# Side chains at the interface of a minibinder and glutamate mutase sigma subunit 2

The binder covers a patch of glutamate mutase sigma subunit 2 formed by a helix near the start of the chain, the beginning of a later helix, and the loops around them. This surface mixes nonpolar side chains, exposed backbone and charged groups. An 88-residue minibinder meets it with two helices.

Target sequence: MRTVILGVIGSDAHVVGITILERAFEAAGFNVVNLGVQSSQSEFIDAADEHDAEAILVSSLYGHAEQDCQGFQQQINEAGLDVTTYIGGNLAVGQDSFEETRETFKALGFDRVFNSETDPEEAIEALKADLGHRSREEASSEKVQLGS

Starting binder sequence: SEERERFLRSFFINQKNIINALIRVIKKDGDSEYDLEDLDIIREFLLEMLEFFREEGGSEEVFDYISEKLEEVDDLYAEVKKKYEAQQ

Every structure and outcome here comes from computation, and none from a binding experiment. Each trial alters the binder and compares it with the reference, the best design so far, which is initially the starting sequence.

## 1. Phe45Met

Phe45, on the binder's second helix, lies against target Val16, Gly17 and Ile20. With methionine in its place, predicted affinity falls. The complex cannot be modelled reliably, so the new contacts are unknown. A flexible chain may cover this patch less well than a flat ring.

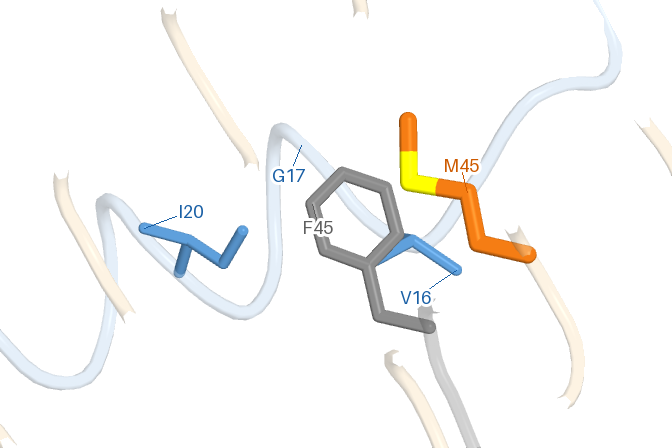
Phe45Met beside target Val16, Gly17 and Ile20, with the old side chain gray, the new one orange and target residues blue. Dashes in these pictures mark polar contacts in a single prediction; the description keeps to bonds found in a majority of the models.

## 2. Arg6Glu

Arg6, on the binder's first helix, hydrogen-bonds to the backbone of target Gly94. Reversing its charge leaves predicted affinity essentially unchanged. Glutamate makes no lasting contact with the target, which suggests that the bond contributes little. The reference keeps arginine.

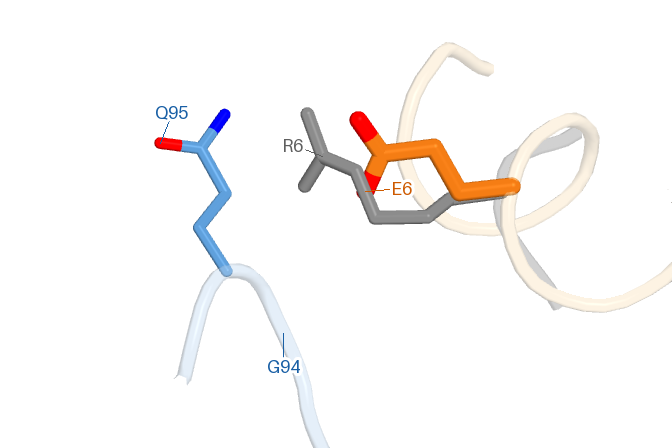
Arg6Glu near target Gly94 and Gln95.

## 3. Glu48Asp

Binder Glu48 only grazes target Val16, and aspartate offers the same charge on a shorter chain. Predicted affinity holds level. Asp48 has no persistent target contact, but there was apparently little to lose. The substitution is not kept.

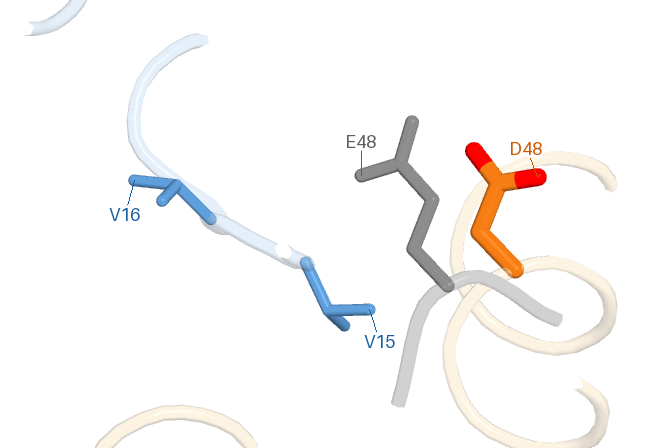
Glu48Asp near target Val15 and Val16.

## 4. Arg6Lys and Phe7Ala

Binder Arg6 bonds to the target's Gly94 backbone, while Phe7 rests against target Leu61, Tyr62 and Asn90 and hydrogen-bonds to Asn90 through its backbone. When both are replaced, predicted affinity falls, and no dependable binding arrangement emerges. Since position 6 tolerates glutamate, loss of the ring is the likelier cause, although this pair cannot separate the effects.

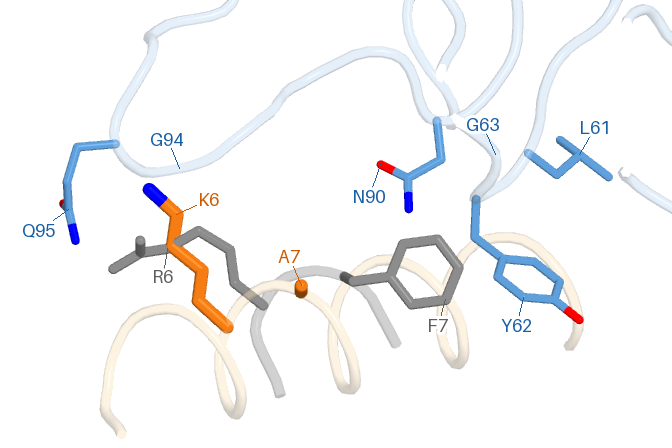
Arg6Lys and Phe7Ala with target Leu61, Tyr62, Asn90 and Gly94.

## 5. Leu22Val

Leu22, on the binder's first helix, sits against target Ile20 and Arg23. Valine lowers predicted affinity and leaves the binder's placement uncertain. It is shorter and branches next to the backbone, so it may both fall short of the target and suit the helix less well.

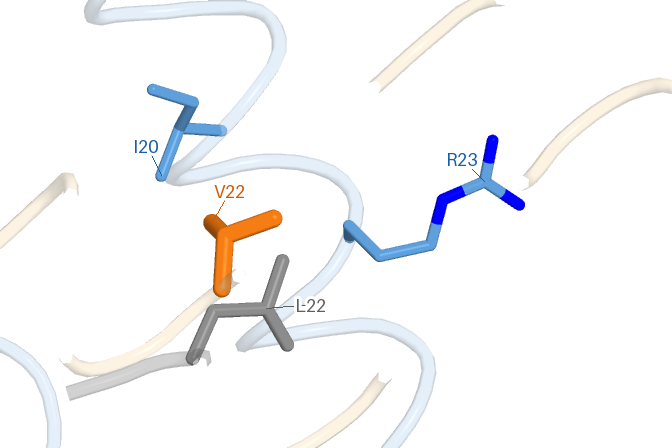
Leu22Val beside target Ile20 and Arg23.

## 6. Asn14Gln and Asn17Leu

Binder Asn14 touches target Gly89 and Ser116, sharing a backbone-to-backbone hydrogen bond with the latter. Binder Asn17 hydrogen-bonds to the backbone of target Glu117. With both substitutions, predicted affinity rises sharply, and this design becomes the reference.

Gln14 now leans on Ser116 and Leu17 on Glu117, without either hydrogen bond. Elsewhere, binder Phe11 and Phe45 gain contact with target Val15, while the binder's Arg6 loses its bond to Gly94, Phe7 leaves Asn90 and Phe11 leaves Leu61. The binder may be settling into a better fit, perhaps helped because glutamine and leucine favor helices more than asparagine does. Neither substitution can be credited alone.

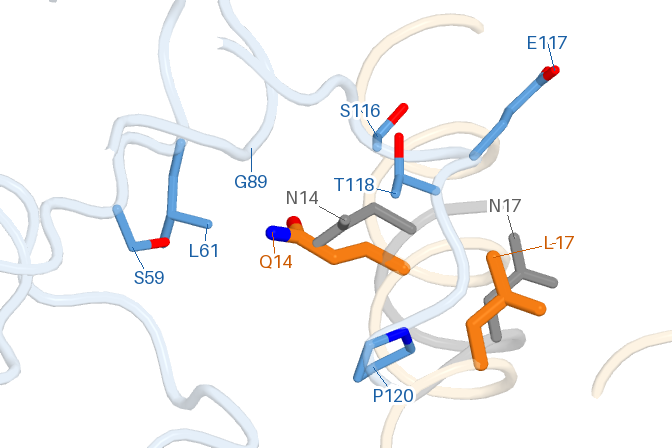
Asn14Gln and Asn17Leu with target Gly89, Ser116 and Glu117.

## 7. Phe45Tyr

In the new reference, binder Phe45 covers target Val15, Val16, Gly17 and Ile20. Tyrosine adds just a hydroxyl, and predicted affinity falls. The ring retains its other contacts but loses Val15, perhaps shifting because a polar tip fits poorly on this nonpolar patch.

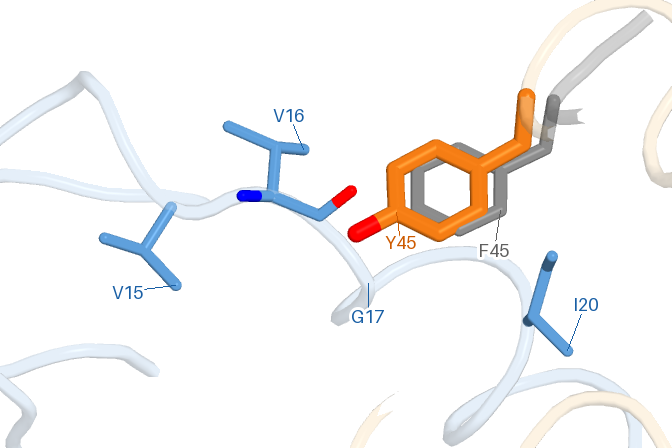
Phe45Tyr against target Val15, Val16, Gly17 and Ile20.

## 8. Leu22Phe

Phenylalanine replaces the binder leucine that touches target Ile20 and Arg23. The result is a steep fall in predicted affinity, with no trustworthy model of the complex. Taken with valine, this suggests that hydrophobicity is not enough here, and that a rigid ring may crowd the target helix.

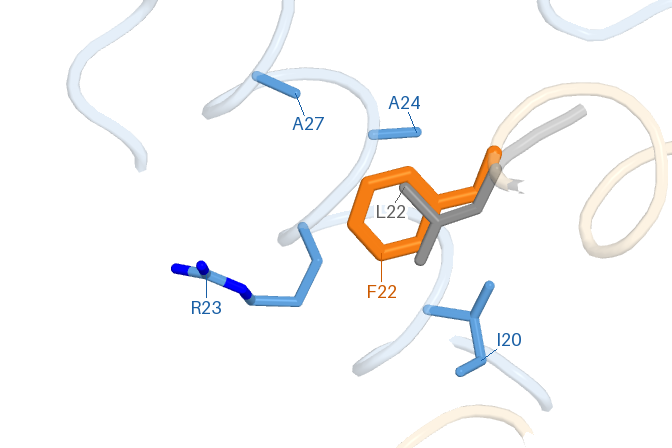
Leu22Phe beside target Ile20, Arg23, Ala24 and Ala27.

## 9. Phe7Gln

Binder Phe7, which in this reference rests on target Tyr62, becomes glutamine. Predicted affinity falls a long way. Gln7 still touches Tyr62 and even hydrogen-bonds to its backbone. An exposed hydrogen bond competes with water, however, and probably cannot repay the loss of a large nonpolar surface.

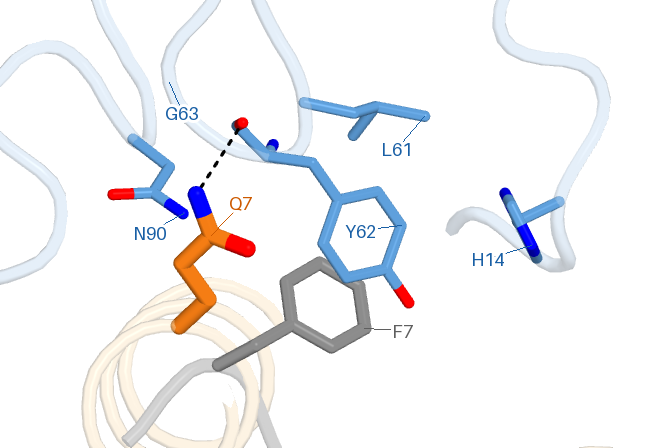
Phe7Gln near target Leu61, Tyr62 and Asn90.

## 10. Leu22Ala

Alanine trims binder Leu22, the partner of target Ile20 and Arg23, to a methyl group. A large fall in predicted affinity follows, and the binder's position is unresolved. Alanine suits helices well, so the likely problem is the space it leaves unfilled.

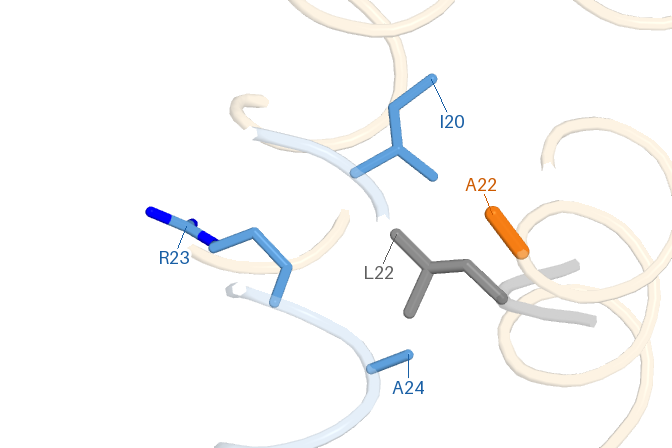
Leu22Ala beside target Ile20, Arg23 and Ala24.

## 11. Phe45Trp

Tryptophan puts a larger ring system where binder Phe45 meets target Val15, Val16, Gly17 and Ile20. Predicted affinity falls heavily. Trp45 reaches target His14 but gives up Val15. Binder Phe11 also loses Val15, and binder Gln15 loses its hydrogen bond to the Gly17 backbone. The extra bulk seems to displace its neighbors, at a cost that new hydrogen bonds from binder Tyr34 to target Arg23 and Glu26 do not offset.

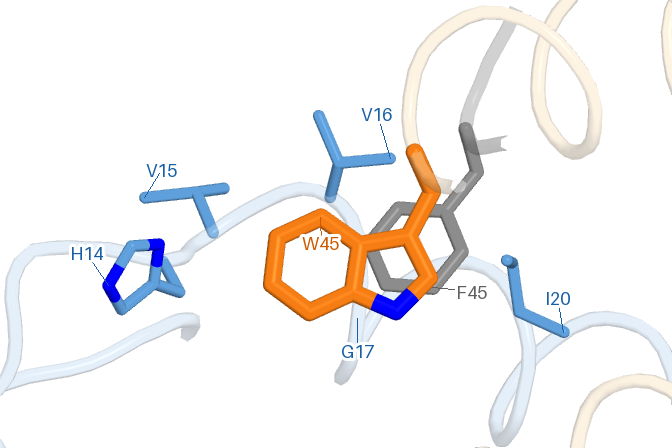
Phe45Trp with target His14, Val15, Val16, Gly17 and Ile20.

## 12. Leu22Phe and Phe45Thr

This trial changes binder Leu22, next to target Ile20 and Arg23, together with binder Phe45, over target Val15, Val16, Gly17 and Ile20. Predicted affinity falls far below the reference, and the modelled arrangement is unreliable. Leu22Phe alone already causes a large fall, so threonine's share is unknown, though it would be expected to cover less of the patch.

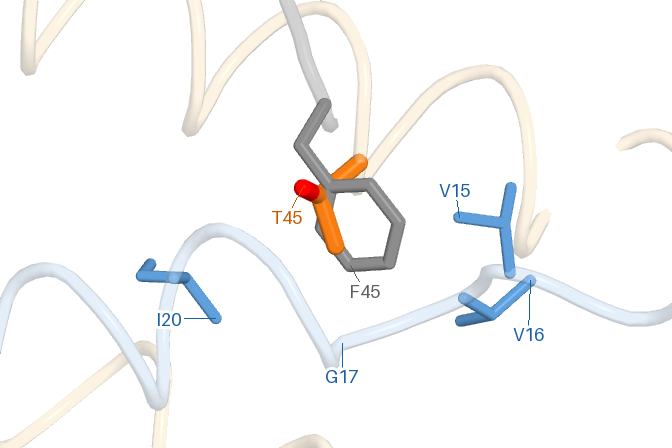
Phe45Thr near target Val15, Val16, Gly17 and Ile20.

## 13. Phe45Glu

Glutamate brings a negative charge to the binder position covering target Val15, Val16, Gly17 and Ile20. Here predicted affinity falls markedly. Only the Val16 and Ile20 contacts remain. The carboxylate probably pays for shedding water without finding a positive partner.

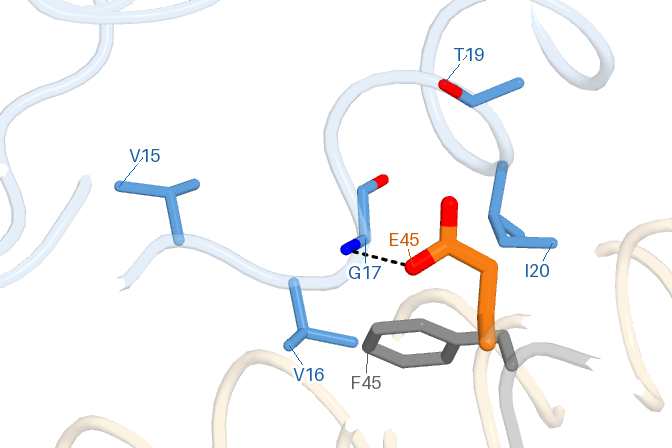
Phe45Glu with target Val15, Val16, Gly17, Thr19 and Ile20.

## 14. Tyr34Gln

Tyr34, on the binder's second helix, has no consistent contact with the target in the reference. Glutamine raises predicted affinity, and this design becomes the reference. Gln34 lies against target Arg23, where a slim, flexible polar chain may fit more readily than a ring.

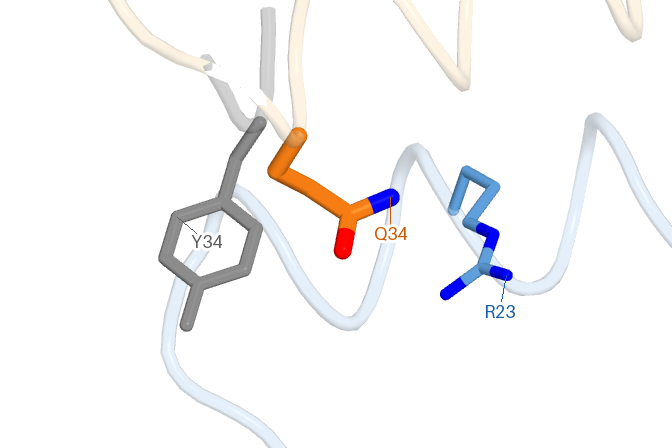
Tyr34Gln beside target Arg23.

## 15. Phe7Met and Asp38Asn

Binder Phe7 now touches target Leu61 and Tyr62, and binder Asp38 forms a salt bridge with target Arg23. Replacing both makes no appreciable difference to predicted affinity, so the reference stands.

Met7 keeps only Tyr62. Asn38 stays against Arg23 with a hydrogen bond, while binder Glu37 takes up a salt bridge to that arginine. Methionine's nonpolar chain and the replacement bridge may each soften a loss, but opposing effects could also be cancelling.

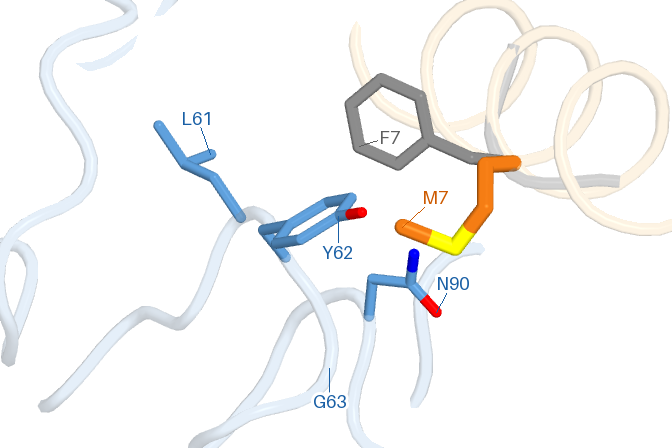
Phe7Met near target Leu61, Tyr62 and Asn90.

## 16. Glu48Tyr

Binder Glu48, in this reference just brushing target Val15, becomes tyrosine. Predicted affinity stays about where it was, and glutamate is retained. The ring does settle against Val15, but as with aspartate, this peripheral position seems to matter little.

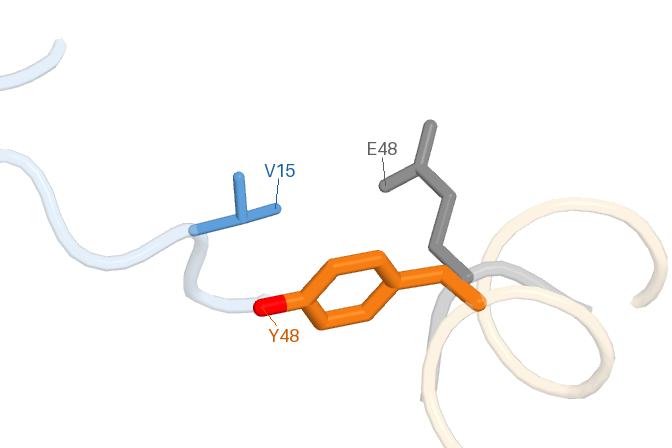
Glu48Tyr beside target Val15.

## 17. Ala21Tyr

Ala21, on the binder's first helix, touches only target Pro120. With tyrosine there, predicted affinity rises, and the design becomes the reference. The ring keeps Pro120 and extends to target Ala24, Glu121 and Ile124. It probably fills space between the two target helices that alanine left open.

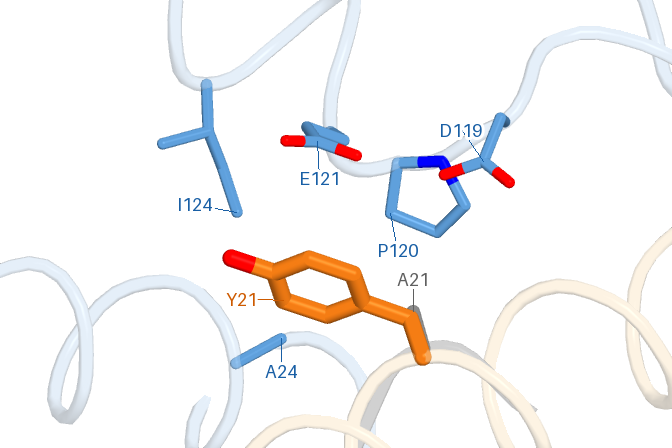
Ala21Tyr among target Ala24, Pro120, Glu121 and Ile124.

## What this target wants from a binder

The best design carries Asn14Gln, Asn17Leu, Ala21Tyr and Tyr34Gln. Its interface is modelled with confidence, and its predicted affinity is far above that of the starting design.

Final binder sequence: SEERERFLRSFFIQQKLIINYLIRVIKKDGDSEQDLEDLDIIREFLLEMLEFFREEGGSEEVFDYISEKLEEVDDLYAEVKKKYEAQQ

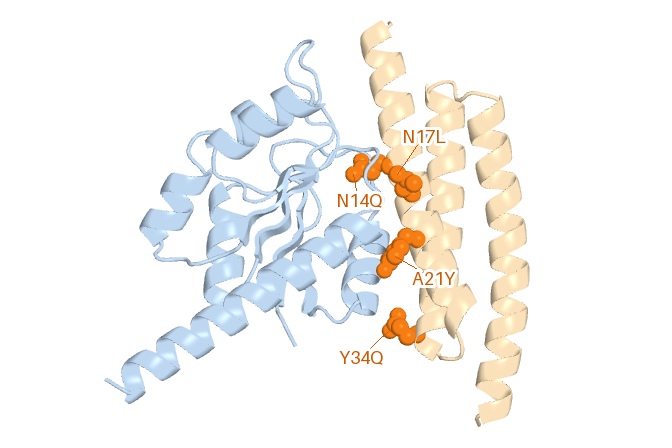
The final complex, with the target pale blue, the binder pale orange and side chains that differ from the start as orange spheres.

The predictions favor closely fitted nonpolar side chains: phenylalanine at binder position 45 over target Val15, Val16, Gly17 and Ile20, and leucine at 22 against target Ile20 and Arg23. Position 7 appears to need a sizeable nonpolar group beside target Tyr62, and position 21 has room for tyrosine between the target helices. Gln14 and Leu17 are favored as a pair along target Ser116 and Glu117, as is glutamine at 34 beside target Arg23.

Binder Phe11, Ile13, Ile18 and Ile41 supply further nonpolar contact. Binder Gln15 bonds to the target's Gly17 backbone, Arg24 forms salt bridges with target Asp119 and Glu121, and Asp38 pairs with target Arg23. None of these is tested alone. Binder positions 6 and 48 tolerate the single substitutions tried.

The predictions argue against making Leu22 smaller or larger, changing the size or polarity of Phe45, or trading the ring of Phe7 for a polar group, even one that gains a hydrogen bond.